Scientist: The site on this target, a transcriptional regulator from Pseudomonadota, features a loop tyrosine next to a leucine.

The target: MSLKKALKAVGGPSQLAGRIGVTAQAVCQWKKVPAGRVLAVERVSGVSRSDLRPDLYPPEIDRTRTGGVAL

The starting nanobody: QVQLQESGGGLVQAGGSLRLSCAASGSSFIFDLMGWYRQAPGKLRELVAAIDTDGIAAYADSVKGRFTISRDNAKNTVYLQMNSLKAEDTAVYYCNAVHERDYIVPKYWGQGTQVTVSS

Here is the predicted structure of the unmutated complex.
Amino acid sequence: MSLKKALKAVGGPSQLAGRIGVTAQAVCQWKKVPAGRVLAVERVSGVSRSDLRPDLYPPEIDRTRTGGVAL
Amino acid sequence: QVQLQESGGGLVQAGGSLRLSCAASGSSFIFDLMGWYRQAPGKLRELVAAIDTDGIAAYADSVKGRFTISRDNAKNTVYLQMNSLKAEDTAVYYCNAVHERDYIVPKYWGQGTQVTVSS
């Protein structure tokens, strides 16, 4: 899961929490990065916003072709 | 009922500037995320810029350094300052807002405002 990638990149829930200004307890309760935190987590972790929340930021692909439906 | 209304679009010469505004009405909450997308004829809608409640912004590479997104939470309004405009910026610009609760992620869209950059 992309949240686990972000946690690994920064060194765990406490490190992520400290960098983005939330509590470690809040980070530990997340199942996915909250919509309002995606950009902050991307900035500090390097995990793209499309990986963190593809429902909010669809992956960039060539959408000028009909074949893109199969992804 | 949440409604987003864009304004500030129009015709401008290359190198010029425009400032887009999008006001939200009918909400009692501050959106988690507000942003601007654009769509040119024959192309998919693409993210231009997004901003969270803390003012952290992201930009498409094609607009970095030329466009600035900002928001006024008290007015529930997001702005896009567009400088050094190019013909390639010609598109319909759509305001977008996201409010996330539990397992529901409502997304709200404006009706769009045309930006046309003449060379």
């Amino acid at each position: 899961m992309s949240l686990k990638k972000a946690l690994k990149a920064v060194g765990g829930p406490s490190q992520l929490a400290g960098r983005i200004g939330v509590t470690a307890q809040a980070v530990c309760q997340w199942k996915k990065v909250p919509a309002g935190r995606v950009l902050a987590v991307e900035r500090v972790s390097g995990v793209s916003r499309s990986d963190l929340r593809p429902d909010l930021y669809p992956p960039e692909i060539d959408r000028t072709r009909t074949g893109g439906v199969a992804l | 009922q949440v409604q987003l209304q864009e304004s500030g679009g129009g015709l401008v010469q290359a190198g010029g500037s425009l400032r887009l505004s999008c006001a939200a009405s009918g909400s009692s909450f501050i959106f988690d995320l507000m942003g601007w997308y654009r769509q040119a004829p024959g192309k998919l809608r693409e993210l231009v810029a997004a901003i969270d409640t803390d003012g952290i912004a992201a930009y498409a590479d094609s607009v970095k350094g030329r466009f600035t997104i900002s928001r006024d939470n008290a007015k529930n309004t997001v702005y896009l300052q567009m400088n050094s405009l190019k013909a390639e910026d010609t598109a319909v610009y759509y305001c977008n807002a996201v409010h996330e609760r539990d397992y529901i992620v409502p997304k709200y869209w404006g009706q769009g405002t045309q930006v046309t950059v003449s060379s």

Colleague: That is target Y57, with both chains numbered sequentially rather than by antibody convention. Every structure and effect here is computed, with no lab measurement. Each step mutates the parent sequence, the best design so far.

Scientist: Would L33->Y + V98->H make the binder better?

Colleague: Probably not; it looks far worse. Binder L33 in CDR1 rests on target Y57, and V98 in CDR3 on target L56. The variant has no reliable placement, so neither mutation can be singled out.

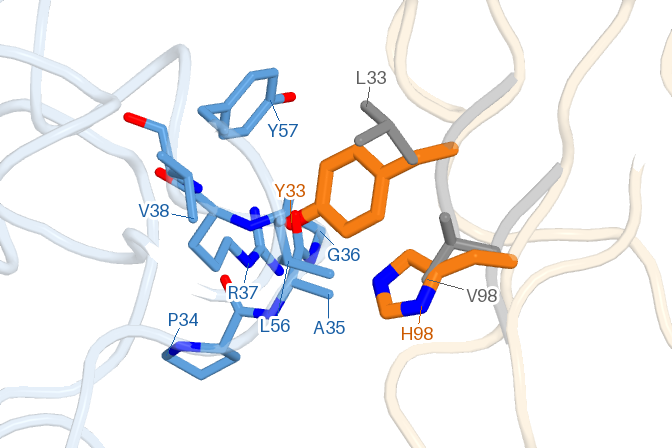
L33->Y + V98->H overlaid on the parent pose near target L56 and Y57, with old side chains gray, new ones orange and target residues blue. Only one of the repeated predictions is pictured each time, with dashes for its possible hydrogen bonds; the description keeps to bonds found in a majority of the models.

Scientist: Is L33->K + I56->L predicted to bind less well than the parent sequence?

Colleague: Yes, it is predicted to bind much less well, with no dependable pose. Lysine may bring an unwelcome charge beside target Y57, while leucine reshapes a CDR2 side chain that lay against target L39 and A40.

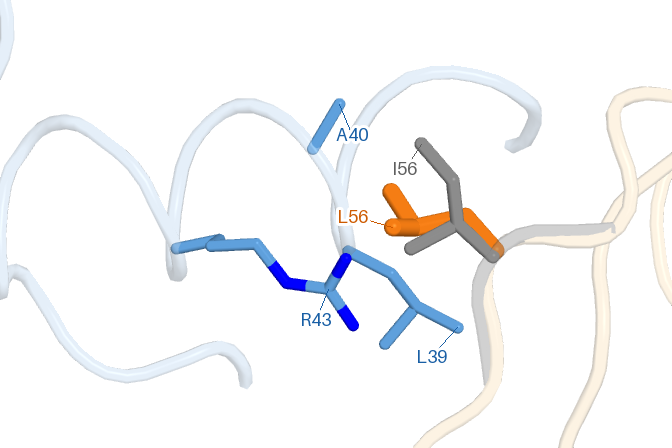
I56->L overlaid on the parent pose near target L39, A40 and R43.

Scientist: Is D52->Y + A57->G an upgrade?

Colleague: No, a predicted downgrade. In CDR2, D52 grazes target G36 and L39, and the A57 backbone hydrogen-bonds to target R43. Added bulk or a looser backbone could hurt, but the new geometry is uncertain.

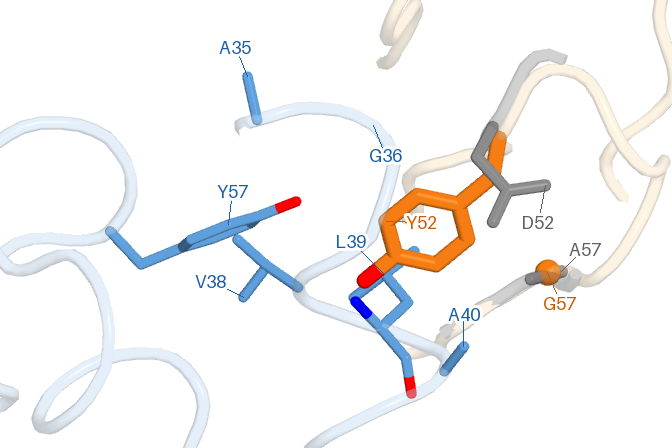
D52->Y + A57->G overlaid on the parent pose near target G36 and L39.

Scientist: Does D52->R + E100->V + K107->L weaken or strengthen the association?

Colleague: It is expected to weaken it. In CDR3, E100 forms a salt bridge with target R53 and bonds to the target's A35 backbone, while K107 bonds to its D55 backbone. No clear pose emerges, but hydrocarbon side chains cannot supply those bonds.

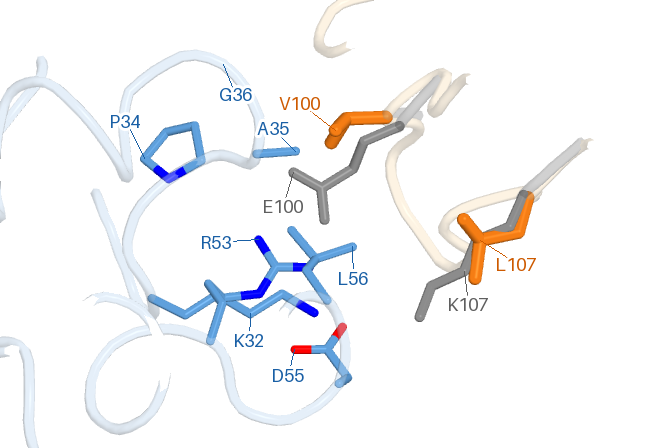
E100->V + K107->L overlaid on the parent pose near target A35, R53 and D55.

Scientist: Would D32->T + Y59->L + V98->T improve the binder?

Colleague: Probably not; it looks much worse. Binder D32 sits against target A35, Y59 brushes target R49, and V98 meets target L56. Without a trustworthy new pose, the cause stays open.

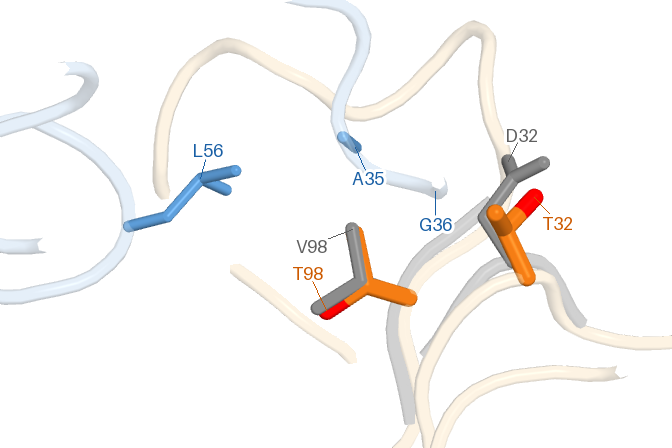
D32->T + V98->T overlaid on the parent pose near target A35 and L56.

Scientist: Should we expect I56->V + V98->L + K107->G to bind less well?

Colleague: Yes, its predicted binding is weaker. The placement is unclear, but valine offers less surface to target L39 and A40, leucine alters the fit at target L56, and glycine removes the lysine that reached target D55.

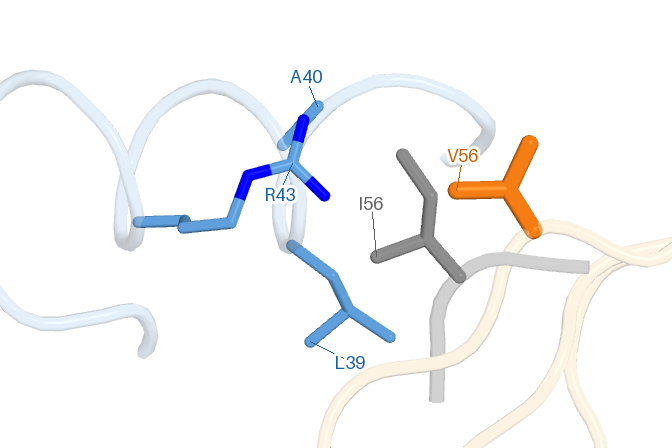
I56->V beside target L39, A40 and R43.

Scientist: Is D52->E + D54->N an upgrade?

Colleague: No, more of a sidegrade in the prediction. The pose moves, and the longer binder E52 reaches target A35 and pairs with target R53. Neutral N54 gives up the salt bridge to target R37, so gain and loss may cancel. The parent sequence is still the original.

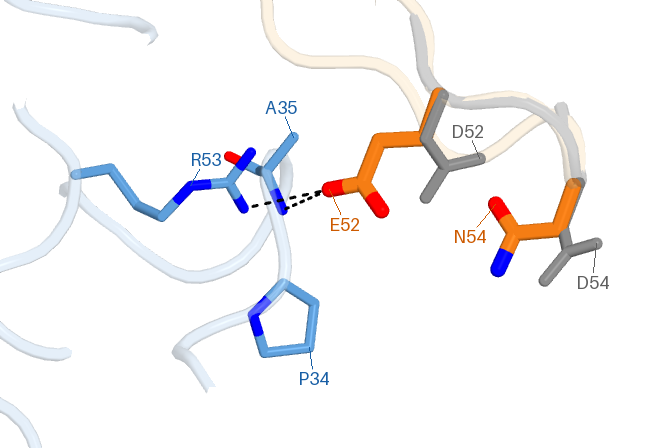
D52->E + D54->N near target A35 and R53, with the old binder overlaid on the new pose.

Scientist: Does A50->L + A58->L weaken or strengthen the association?

Colleague: It strengthens it greatly, by prediction, and both CDR2 mutations carry forward. Binder A50 only skimmed target L39 and Y57, and A58 touched L39. In a shifted pose, L50 lies against target Y57 and L71, and L58 against target L39, R49 and Y57. The leucines plausibly fill hydrophobic space that the alanines left open. Binder T53 also gains a bond to the target's G36 backbone, though binder L33 and L47 ease off Y57 and K107 loses its hydrogen bond.

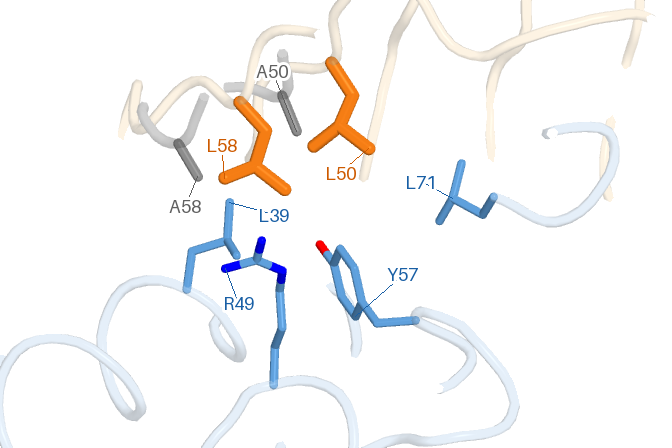
A50->L + A58->L beside target L39, R49, Y57 and L71.

Scientist: Would L33->Y + D54->T make this binder better?

Colleague: Probably not; it looks far worse and has no settled pose. Binder L33 now only grazes target A35, Y57 and L71. Threonine cannot keep D54's salt bridge to target R37, which may contribute.

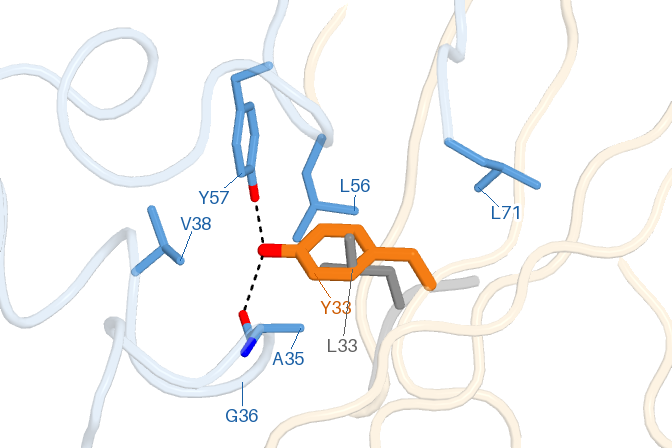
L33->Y beside target A35, G36, Y57 and L71.

Scientist: Is L33->Y + K107->R expected to bind less well than the parent sequence?

Colleague: Yes, it is expected to bind far less well. Both parent residues make only glancing contact, K107 with target L71, and the variant cannot be placed reliably. The contacts don't explain this drop.

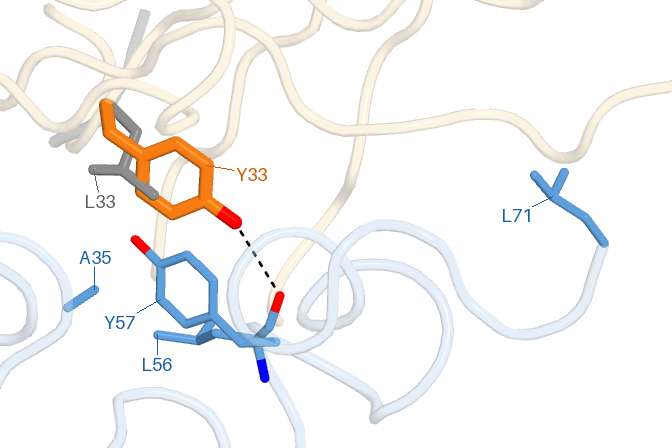
L33->Y beside target A35, L56, Y57 and L71.

Scientist: Is L33->Y + Y103->N + K107->R an upgrade?

Colleague: No, a large predicted downgrade, again without a clear pose. Binder Y103 in CDR3 leans on target K31 and K32 and bonds to the K31 backbone. The other two mutations fared badly without this one, so asparagine need not be responsible.

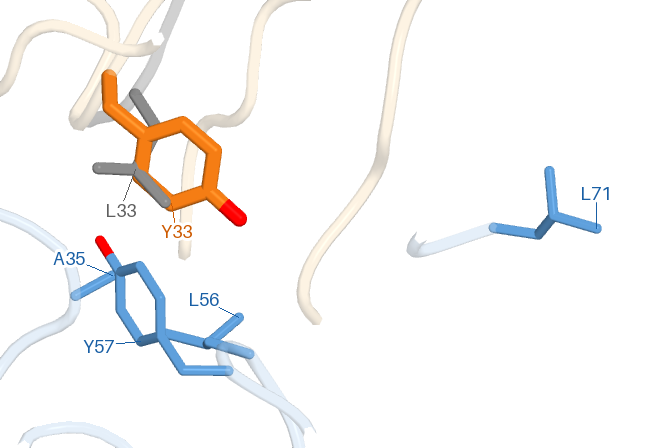
L33->Y with target A35, L56, Y57 and L71.

Scientist: Does D32->M + I56->Y + E100->F weaken or strengthen the association?

Colleague: It weakens it sharply, as modelled. Phenylalanine cannot replace E100's salt bridge to target R53, and tyrosine may crowd target L39, A40 and R43, where I56 sat. Methionine changes a contact with target A35 too, and the pose is uncertain.

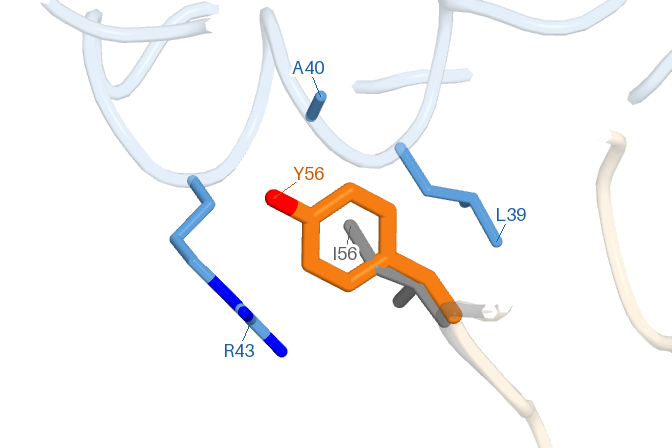
I56->Y overlaid on the parent pose near target L39, A40 and R43.

Scientist: Would L33->Y + H99->Y + P106->Y make the binder better?

Colleague: Probably, yes, and all three join the parent sequence. Direct contacts explain little: binder Y33 only brushes target A35, L56 and Y57, and CDR3 positions 99 and 106 make no lasting contact before or after. Binder V105 now meets target L56, perhaps through a reshaped CDR3, while some CDR2 packing is lost. Tyrosine at 33 evidently can be accommodated in this company.

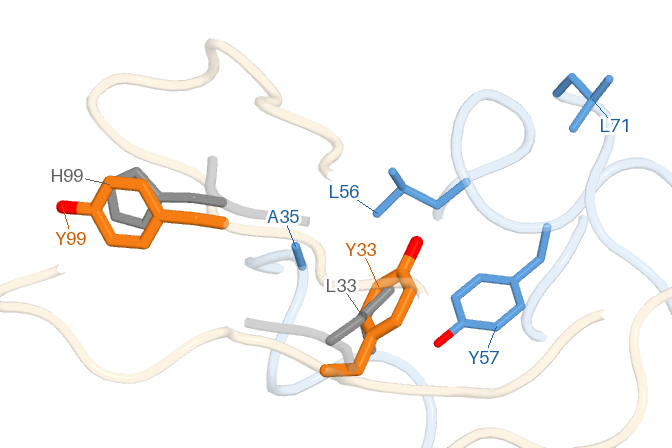
L33->Y + H99->Y shown with target A35, L56 and Y57.

Scientist: Should we expect D52->L + D54->M + K107->Y to bind less well?

Colleague: Yes, its predicted binding is much weaker, with no dependable placement. Binder D52 and K107 touch the target only lightly, so losing D54's pairing with target R37 is a plausible cause, though three charges disappear together.

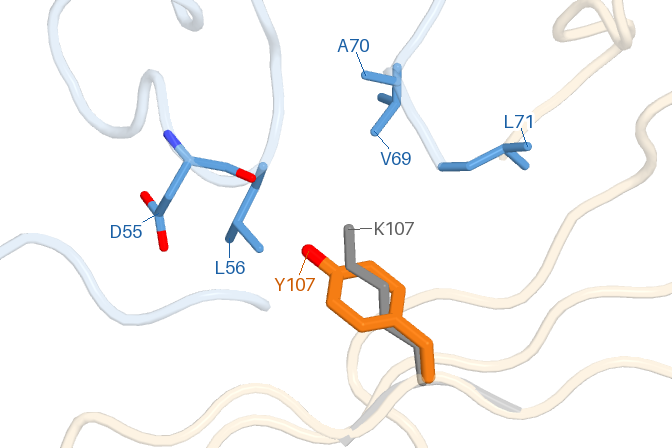
K107->Y overlaid on the parent pose near target D55, L56 and L71.

Scientist: Is T53->S + D54->W + L58->Y an upgrade?

Colleague: No, a steep downgrade is predicted. Binder T53 only skims target G36, but tryptophan removes the charge facing target R37, and tyrosine may fit poorly where L58 met target R49 and Y57. The new pose is too uncertain to tell.

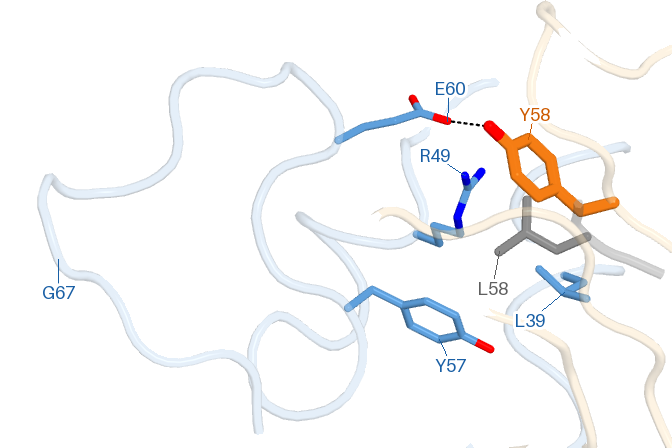
L58->Y beside target L39, R49 and Y57.

Scientist: Does A57->N + Y103->N + K107->R weaken or strengthen the association?

Colleague: It is predicted to strengthen it greatly, and all three are kept. The pose shifts, and binder position 57, lately out of contact, regains its backbone bond to target R43. N103 trades the tyrosine's contacts for a hydrogen bond to target K32. Where K107 hardly touched, R107 bonds to the target's L56 backbone and rests on its I61.

Framework Y37 and L44 also engage target I61 and R63, respectively. No single mutation earns the credit, and two of them appeared in an earlier losing variant, so context seems to matter.

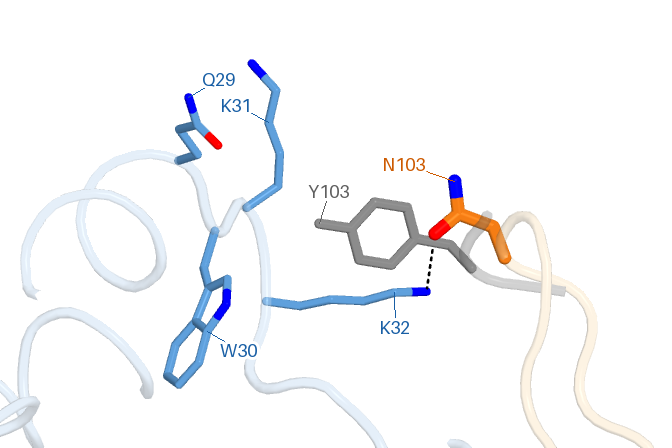
Y103->N beside target K31 and K32.

Scientist: Would Y33->L + I56->E + N57->T make the binder better?

Colleague: Probably not; it looks far worse. Binder Y33 had settled against target A35 and Y57, which L33 only grazes. E56 gains a salt bridge to target R43, but T57 loses the backbone bond to it, and framework Y37 leaves target I61 as the pose moves. A carboxylate against nonpolar target L39 and A40 may also be costly.

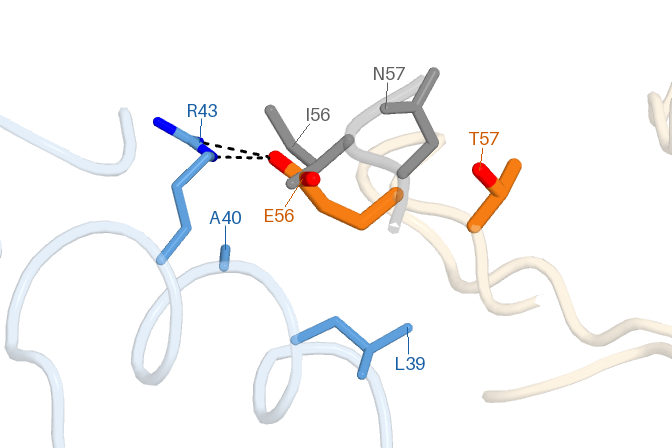
I56->E + N57->T beside target L39, A40 and R43.

Scientist: Which design comes out best?

Colleague: The one carrying L33->Y + A50->L + A57->N + A58->L + H99->Y + Y103->N + P106->Y + K107->R. It has a confidently modelled interface and is predicted to be far better than the start.

Its sequence: QVQLQESGGGLVQAGGSLRLSCAASGSSFIFDYMGWYRQAPGKLRELVALIDTDGINLYADSVKGRFTISRDNAKNTVYLQMNSLKAEDTAVYYCNAVYERDNIVYRYWGQGTQVTVSS

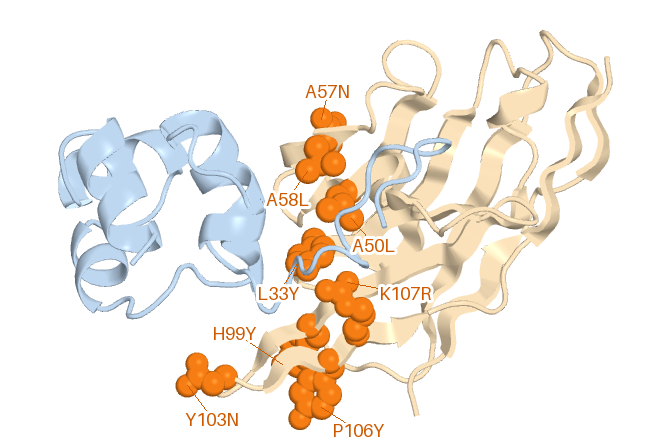
The final complex, with the target pale blue, the binder pale orange and side chains that differ from the start as orange spheres.

Scientist: So what does this target want from a binder?

Colleague: The predictions favor a hydrophobic centre: binder leucines at 50 and 58, isoleucine at 56 and, in this CDR3 context, tyrosine at 33, together covering target A35, L39, A40 and Y57. Around it they favor binder acids at 54 and 100, facing target R37 and R53, and hydrogen bonds from the N57 backbone, N103 and R107 to target R43, K32 and the L56 backbone. Framework residues extend the interface along the target loop from I61 to T66.

They disfavor combinations that remove those acids without a replacement salt bridge, put charge at binder 33 or 56, or put aromatic rings at binder 56 or 58. Because mutations always came in groups, each of these preferences is an inference.